# Fitting a nanobody to an exposed sheet on an XVIPCD domain

How do you cover a protein surface where greasy side chains sit among charges and exposed backbone? Burying the hydrophobic parts pays, but polar groups that lose their water need new partners. That is the problem on this face of the XVIPCD domain-containing protein from Xanthomonas albilineans.

Target: MAAERAKTGEAPPRAHSPEYLVALARIQRITAAIENGDRETLRKEGEAFTNSPRGQAIMAQARAIVQREEQERARQEAQRPPRDPREAGHPDHALNQSIRAQVERLHTRNGICPTNKTLDHLTASVALNARESGLARVDQLHFNADKSAIVAEKKSDGSDFLPRFSSTNIQQAMQTPPEQAYQRMADETQRQADVQQMIQQQMAQSRQGPSQGR

Starting nanobody: EVQLVESGGGLVQPGGSLRLSCAASGVTYGVINAGWFRQAPGKGREFVATHLSISDAPRTNYADSVKGRFTISRDNAGNSVYLQMNSLRAEDTAVYYCLFQIWSSKNLSRIDDYWGQGTQVTVSS

All structures and outcomes here are computed predictions, with no experiment behind them. Numbering runs sequentially along each chain and follows no antibody scheme. Each design is made from the best one so far, the incumbent.

## Design 1: S55H

Ser55 in the binder's CDR2 rests against the target's His142. The S55H variant is predicted to associate far less readily than the incumbent. It has no reliable placement, so crowding by the larger ring is only a guess.

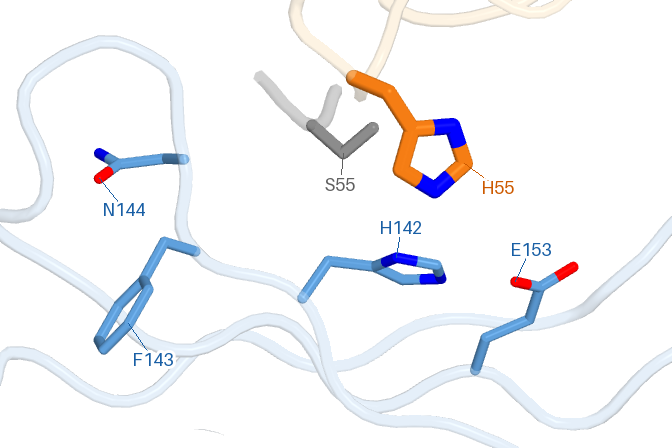
S55H near target His142, Phe143, Asn144 and Glu153, with the old side chain gray, the new one orange and target residues blue. Throughout, dashed lines are the polar contacts of just the one model drawn; the text goes by what most predictions agree on, which may be fewer bonds.

## Design 2: W103S and S109L

In CDR3, Trp103 lies against target Ser167, while Ser109 touches target Asn129 and hydrogen-bonds to the Ser167 backbone. Swapped into the incumbent, these mutations impair predicted binding. Ser103 finds no lasting partner, and Leu109 only grazes target Ser167. Lost packing, lost hydrogen bonds or both could be responsible.

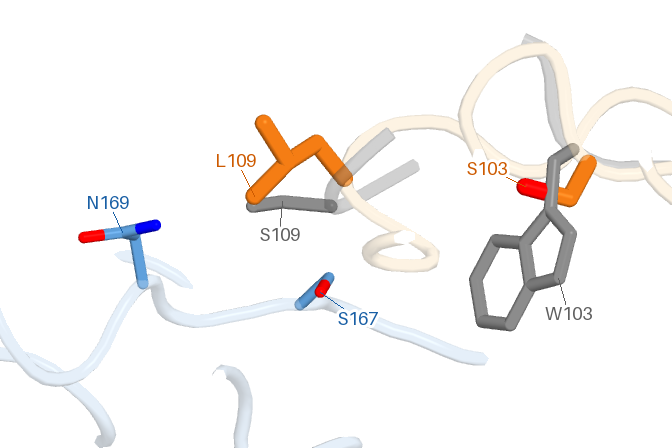
W103S and S109L near target Ser167 and Asn169, with the old binder overlaid on the new pose.

## Design 3: S109P and R110Y

Binder Ser109 pairs backbone to backbone with target Ser167, and its neighbor Arg110 skims the target's helical Glu132 and Ser133. The double mutation is predicted to reduce affinity relative to the incumbent. No dependable pose emerges. Proline lacks an amide hydrogen and might spoil the pairing, though R110Y could also contribute.

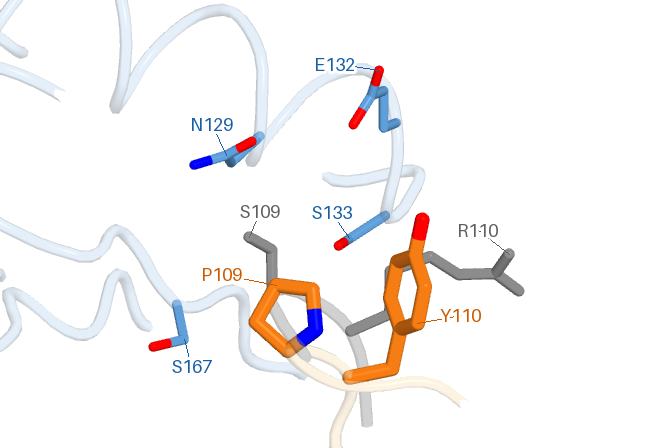
S109P and R110Y beside target Asn129, Glu132, Ser133 and Ser167.

## Design 4: I54M and R59K

In CDR2, Ile54 sits on target Val151 and Phe165, and Arg59 forms a salt bridge with target Glu153. Together the mutations appear highly detrimental to modelled binding. The variant cannot be placed with confidence. Hydrophobicity and charge are both conserved, which suggests that shape matters at one or both positions.

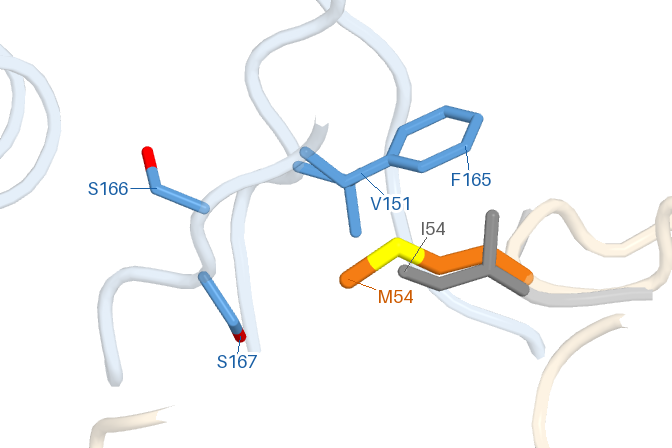
I54M overlaid on the earlier pose, near target Val151, Phe165, Ser166 and Ser167.

## Design 5: S55G and W103L

Binder Ser55 contacts target His142, and binder Trp103 contacts target Ser167. This variant is predicted to associate far more readily than the incumbent, and both mutations carry forward.

Gly55 makes a backbone hydrogen bond with target Phe143, while Leu103 hardly reaches Ser167. Binder Ile32 and Asn33 now meet target Phe165, and binder Ile54 reaches His142. Binder Arg45 loses target Phe161, and binder Asp56 loses its salt bridge to target Lys147. Glycine may let CDR2 settle closer to the strand, but neither mutation is tried alone, so the credit belongs to the pair.

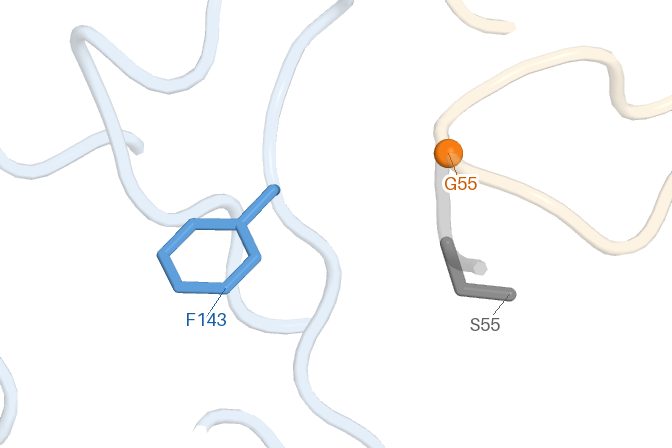
S55G beside target Phe143, with the old binder overlaid on the new pose.

## Design 6: I54Q and G55F

Binder Ile54 now lies against target His142 and Val151, next to Gly55 and its bond to target Phe143. Introducing these mutations severely impairs computed binding. The pose is uncertain, but a polar amide on valine and a bulky ring in place of glycine are both plausible liabilities.

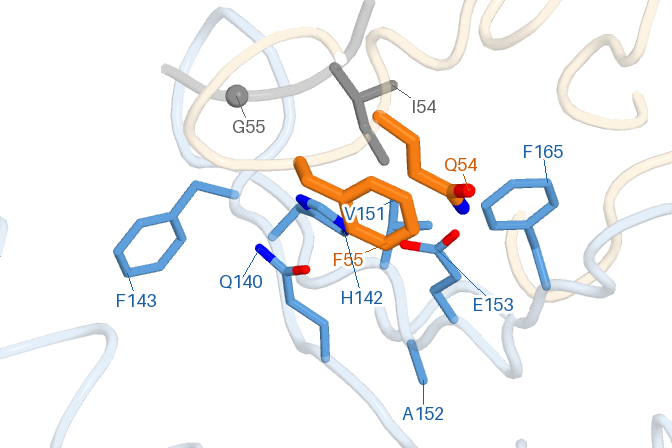
I54Q and G55F overlaid on the earlier pose, near target His142, Phe143, Val151 and Phe165.

## Design 7: S109G

Binder Ser109 still touches target Asn129 and pairs with the Ser167 backbone. Compared with the incumbent, S109G is predicted to reduce affinity sharply. Gly109 merely brushes target Ser167, although binder Leu108 gains a hydrogen bond to that residue and framework Phe47 reaches target Phe161. Glycine can form the same backbone bonds as serine, so the side chain probably helps hold the loop in register.

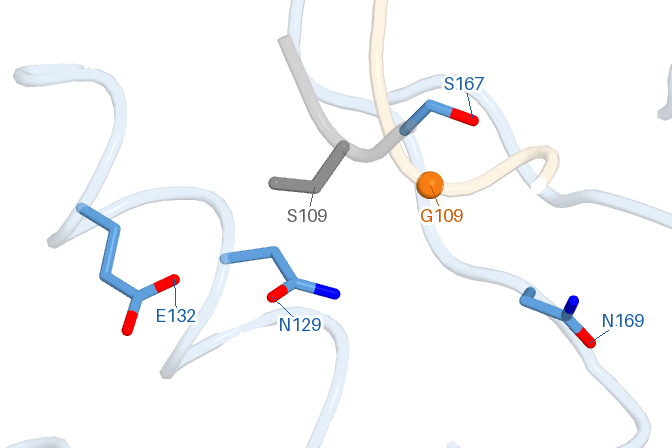
S109G near target Asn129, Glu132, Ser167 and Asn169.

## Design 8: L52E

Leu52 in CDR2 leans on target Phe165. L52E appears strongly detrimental to predicted binding. There is no trustworthy pose to inspect, but a carboxylate would likely be costly to bury against that ring and might repel the target's nearby Glu153.

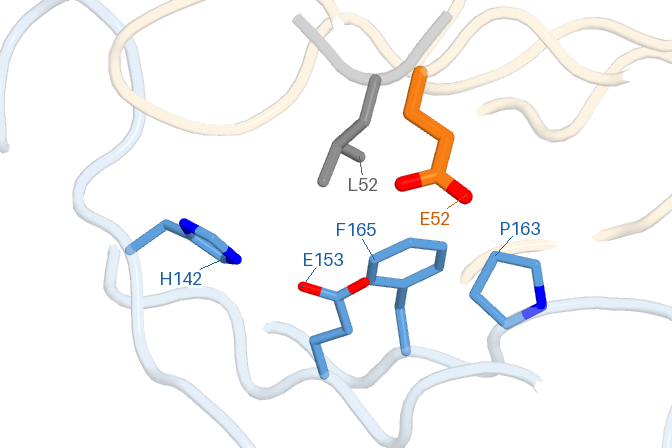
L52E among target His142, Glu153, Pro163 and Phe165.

## Design 9: G55P and L103N

Binder Gly55 bonds to the target's Phe143 backbone, while binder Leu103 only grazes Ser167. The variant is expected to associate far less readily than the incumbent. Neither new residue keeps a stable contact. Proline's constrained backbone may be unable to follow glycine's path, though its effect cannot be separated from that of L103N.

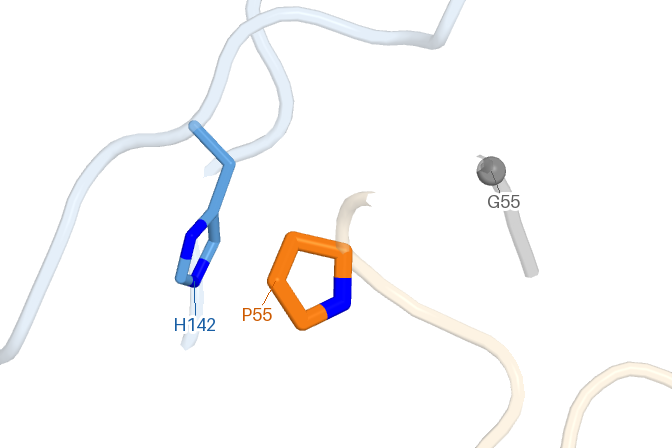
G55P beside target His142, with the old binder overlaid on the new pose.

## Design 10: I32F and D113G

Ile32 in CDR1 touches target Phe165, and Asp113 in CDR3 forms a salt bridge with target Arg164. Placed in the incumbent, the pair greatly weakens modelled binding. No clear docking arrangement results. Glycine cannot keep the salt bridge and phenylalanine may crowd the target's ring, so either could explain the loss.

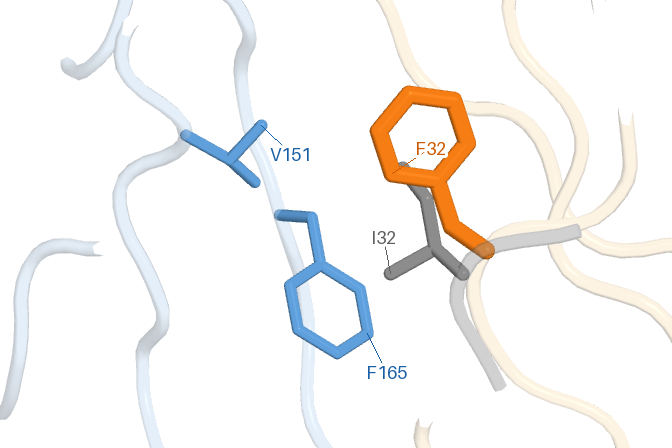
I32F next to target Val151 and Phe165.

## Design 11: I111L

Ile111 in CDR3 fits against target Phe165 and Ser166. I111L is predicted to lower affinity far below the incumbent's. Without a reliable pose, contacts cannot explain this. The residues are isomers, so isoleucine's beta branching may matter, either for fit or for keeping the backbone extended.

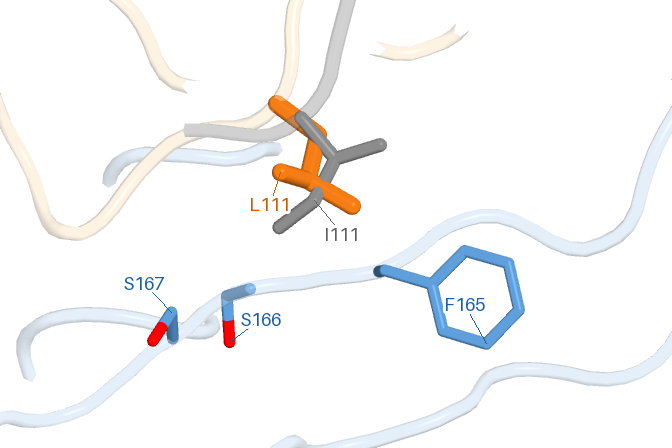
I111L alongside target Phe165, Ser166 and Ser167.

## Design 12: I54P and L99Y

Binder Ile54 contacts target His142 and Val151, and Leu99 in CDR3 contacts target Leu162. The combination appears detrimental to computed binding.

Pro54 keeps target His142 and adds a backbone bond with Ala145 but loses Val151, while Tyr99 stays on Leu162. Binder Leu103 gains target Asn144, and binder Leu108 gains target Ser148 and a hydrogen bond to Ser167. However, binder Gln101 loses its bond to the target's Pro163 backbone, and binder Ser109 releases Asn129 and Ser167. CDR3 seems to shift, giving up more than it gains.

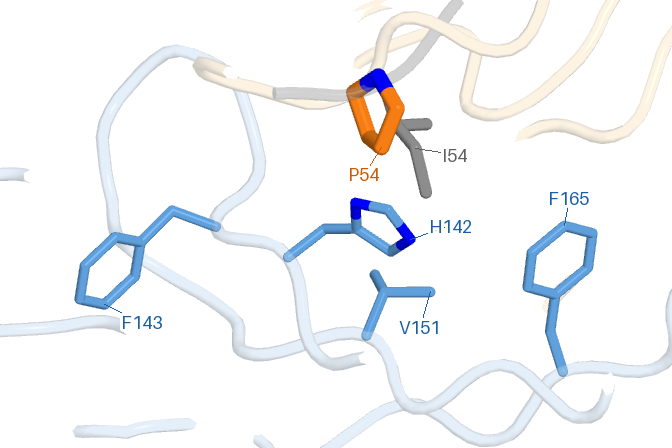
I54P near target His142, Phe143, Val151 and Phe165.

## Design 13: L52F

Binder Leu52 rests on target Phe165. The L52F variant is predicted to associate more readily than the incumbent and takes its place. Phe52 keeps that contact and also reaches target His142. A broader nonpolar side chain probably bridges the two rings, which also fits glutamate's poor showing here.

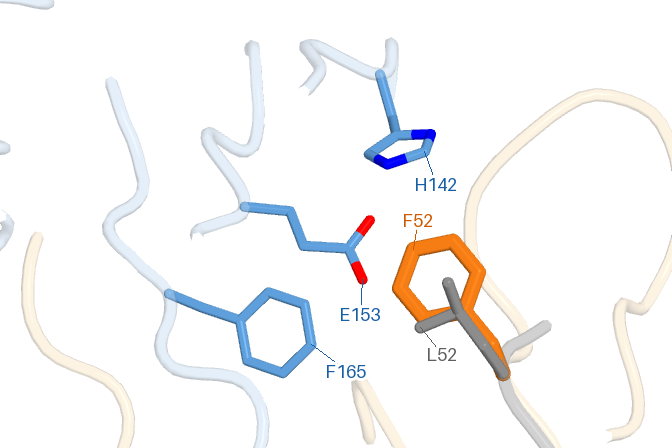
L52F among target His142, Glu153 and Phe165.

## Design 14: S105I and S109G

In CDR3, Ser105 has no persistent partner, whereas Ser109 engages target Asn129 and Ser167. Swapped into the new incumbent, these mutations badly impair predicted binding. Ile105 finds no partner either, and Gly109 only skims target Ser167. Since S109G is damaging alone in design 7, it is the likelier cause.

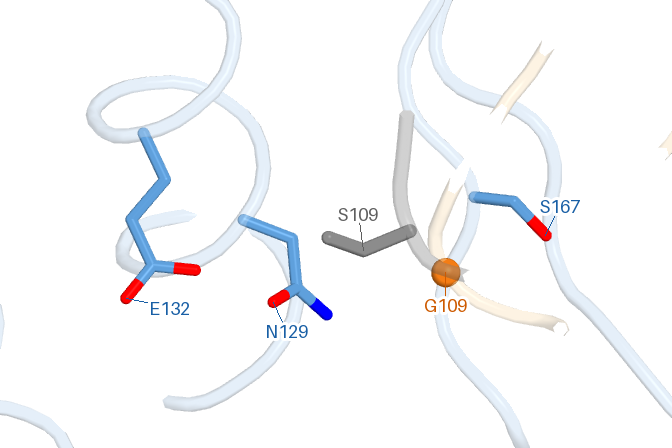
S109G beside target Asn129, Glu132 and Ser167.

## Design 15: K106R

Lys106 in CDR3 makes no sustained contact with the target. K106R is predicted to roughly preserve affinity, and the incumbent stays. Arg106 is equally unengaged, so the swap presumably just exchanges one exposed positive charge for another.

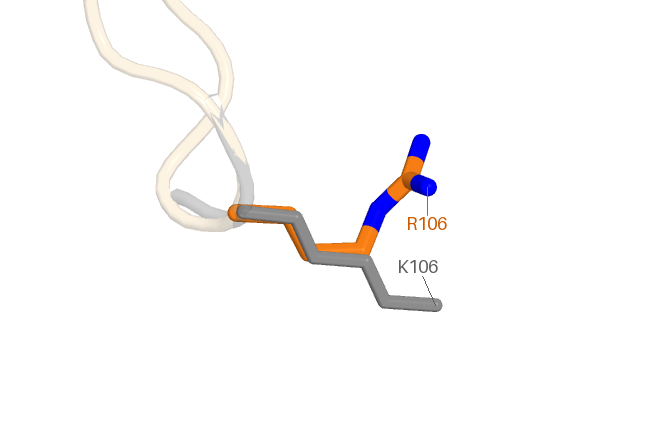
K106R, with no target residue close enough to draw.

## What this target wants

The best overall is design 13, which carries L52F, S55G and W103L. Its interface is confidently modelled, and it is predicted to bind far better than the starting nanobody.

Final nanobody: EVQLVESGGGLVQPGGSLRLSCAASGVTYGVINAGWFRQAPGKGREFVATHFSIGDAPRTNYADSVKGRFTISRDNAGNSVYLQMNSLRAEDTAVYYCLFQILSSKNLSRIDDYWGQGTQVTVSS

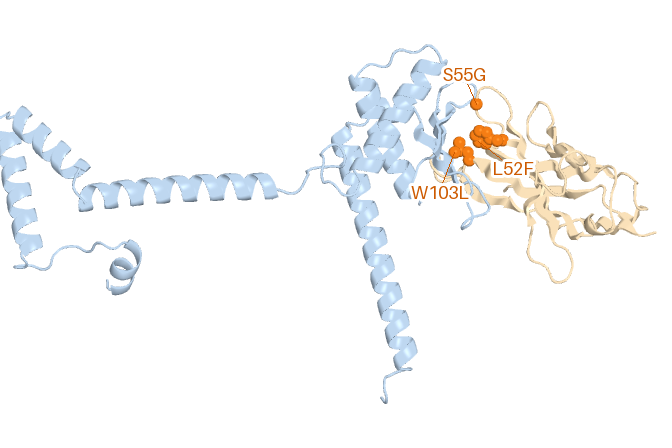
The final complex, with the target pale blue, the binder pale orange and the side chains changed by L52F, S55G and W103L as orange spheres.

The predictions favor close, mostly hydrophobic cover around target Phe165, supplied by binder Ile32, Phe52 and Ile111 along with Asn33 and Gln101. Position 52 does best with an aromatic ring, and 111 prefers isoleucine to leucine. Binder Ile54 covers target Val151, while binder Phe37 and Leu99 meet the target loop bearing Phe161 and Leu162.

Polar anchors surround that patch. Binder Ser109 pairs with the target's Ser167 backbone, and Gln101 bonds to its Pro163 backbone. Binder Arg59 and Asp113 form salt bridges with target Glu153 and Arg164, respectively, although Arg59 also sits near the like charge of target Lys155. Glycine at binder position 55 is favored in combination with Leu103, though neither is a steady contact in the final model.

On the binder, the predictions argue against bulk at 55, negative charge at 52 and glycine at 109. Proline at 54, 55 or 109 also looks risky, with the caveat that each is seen only alongside another mutation. Even conservative swaps deserve caution where the side chain touches this sheet.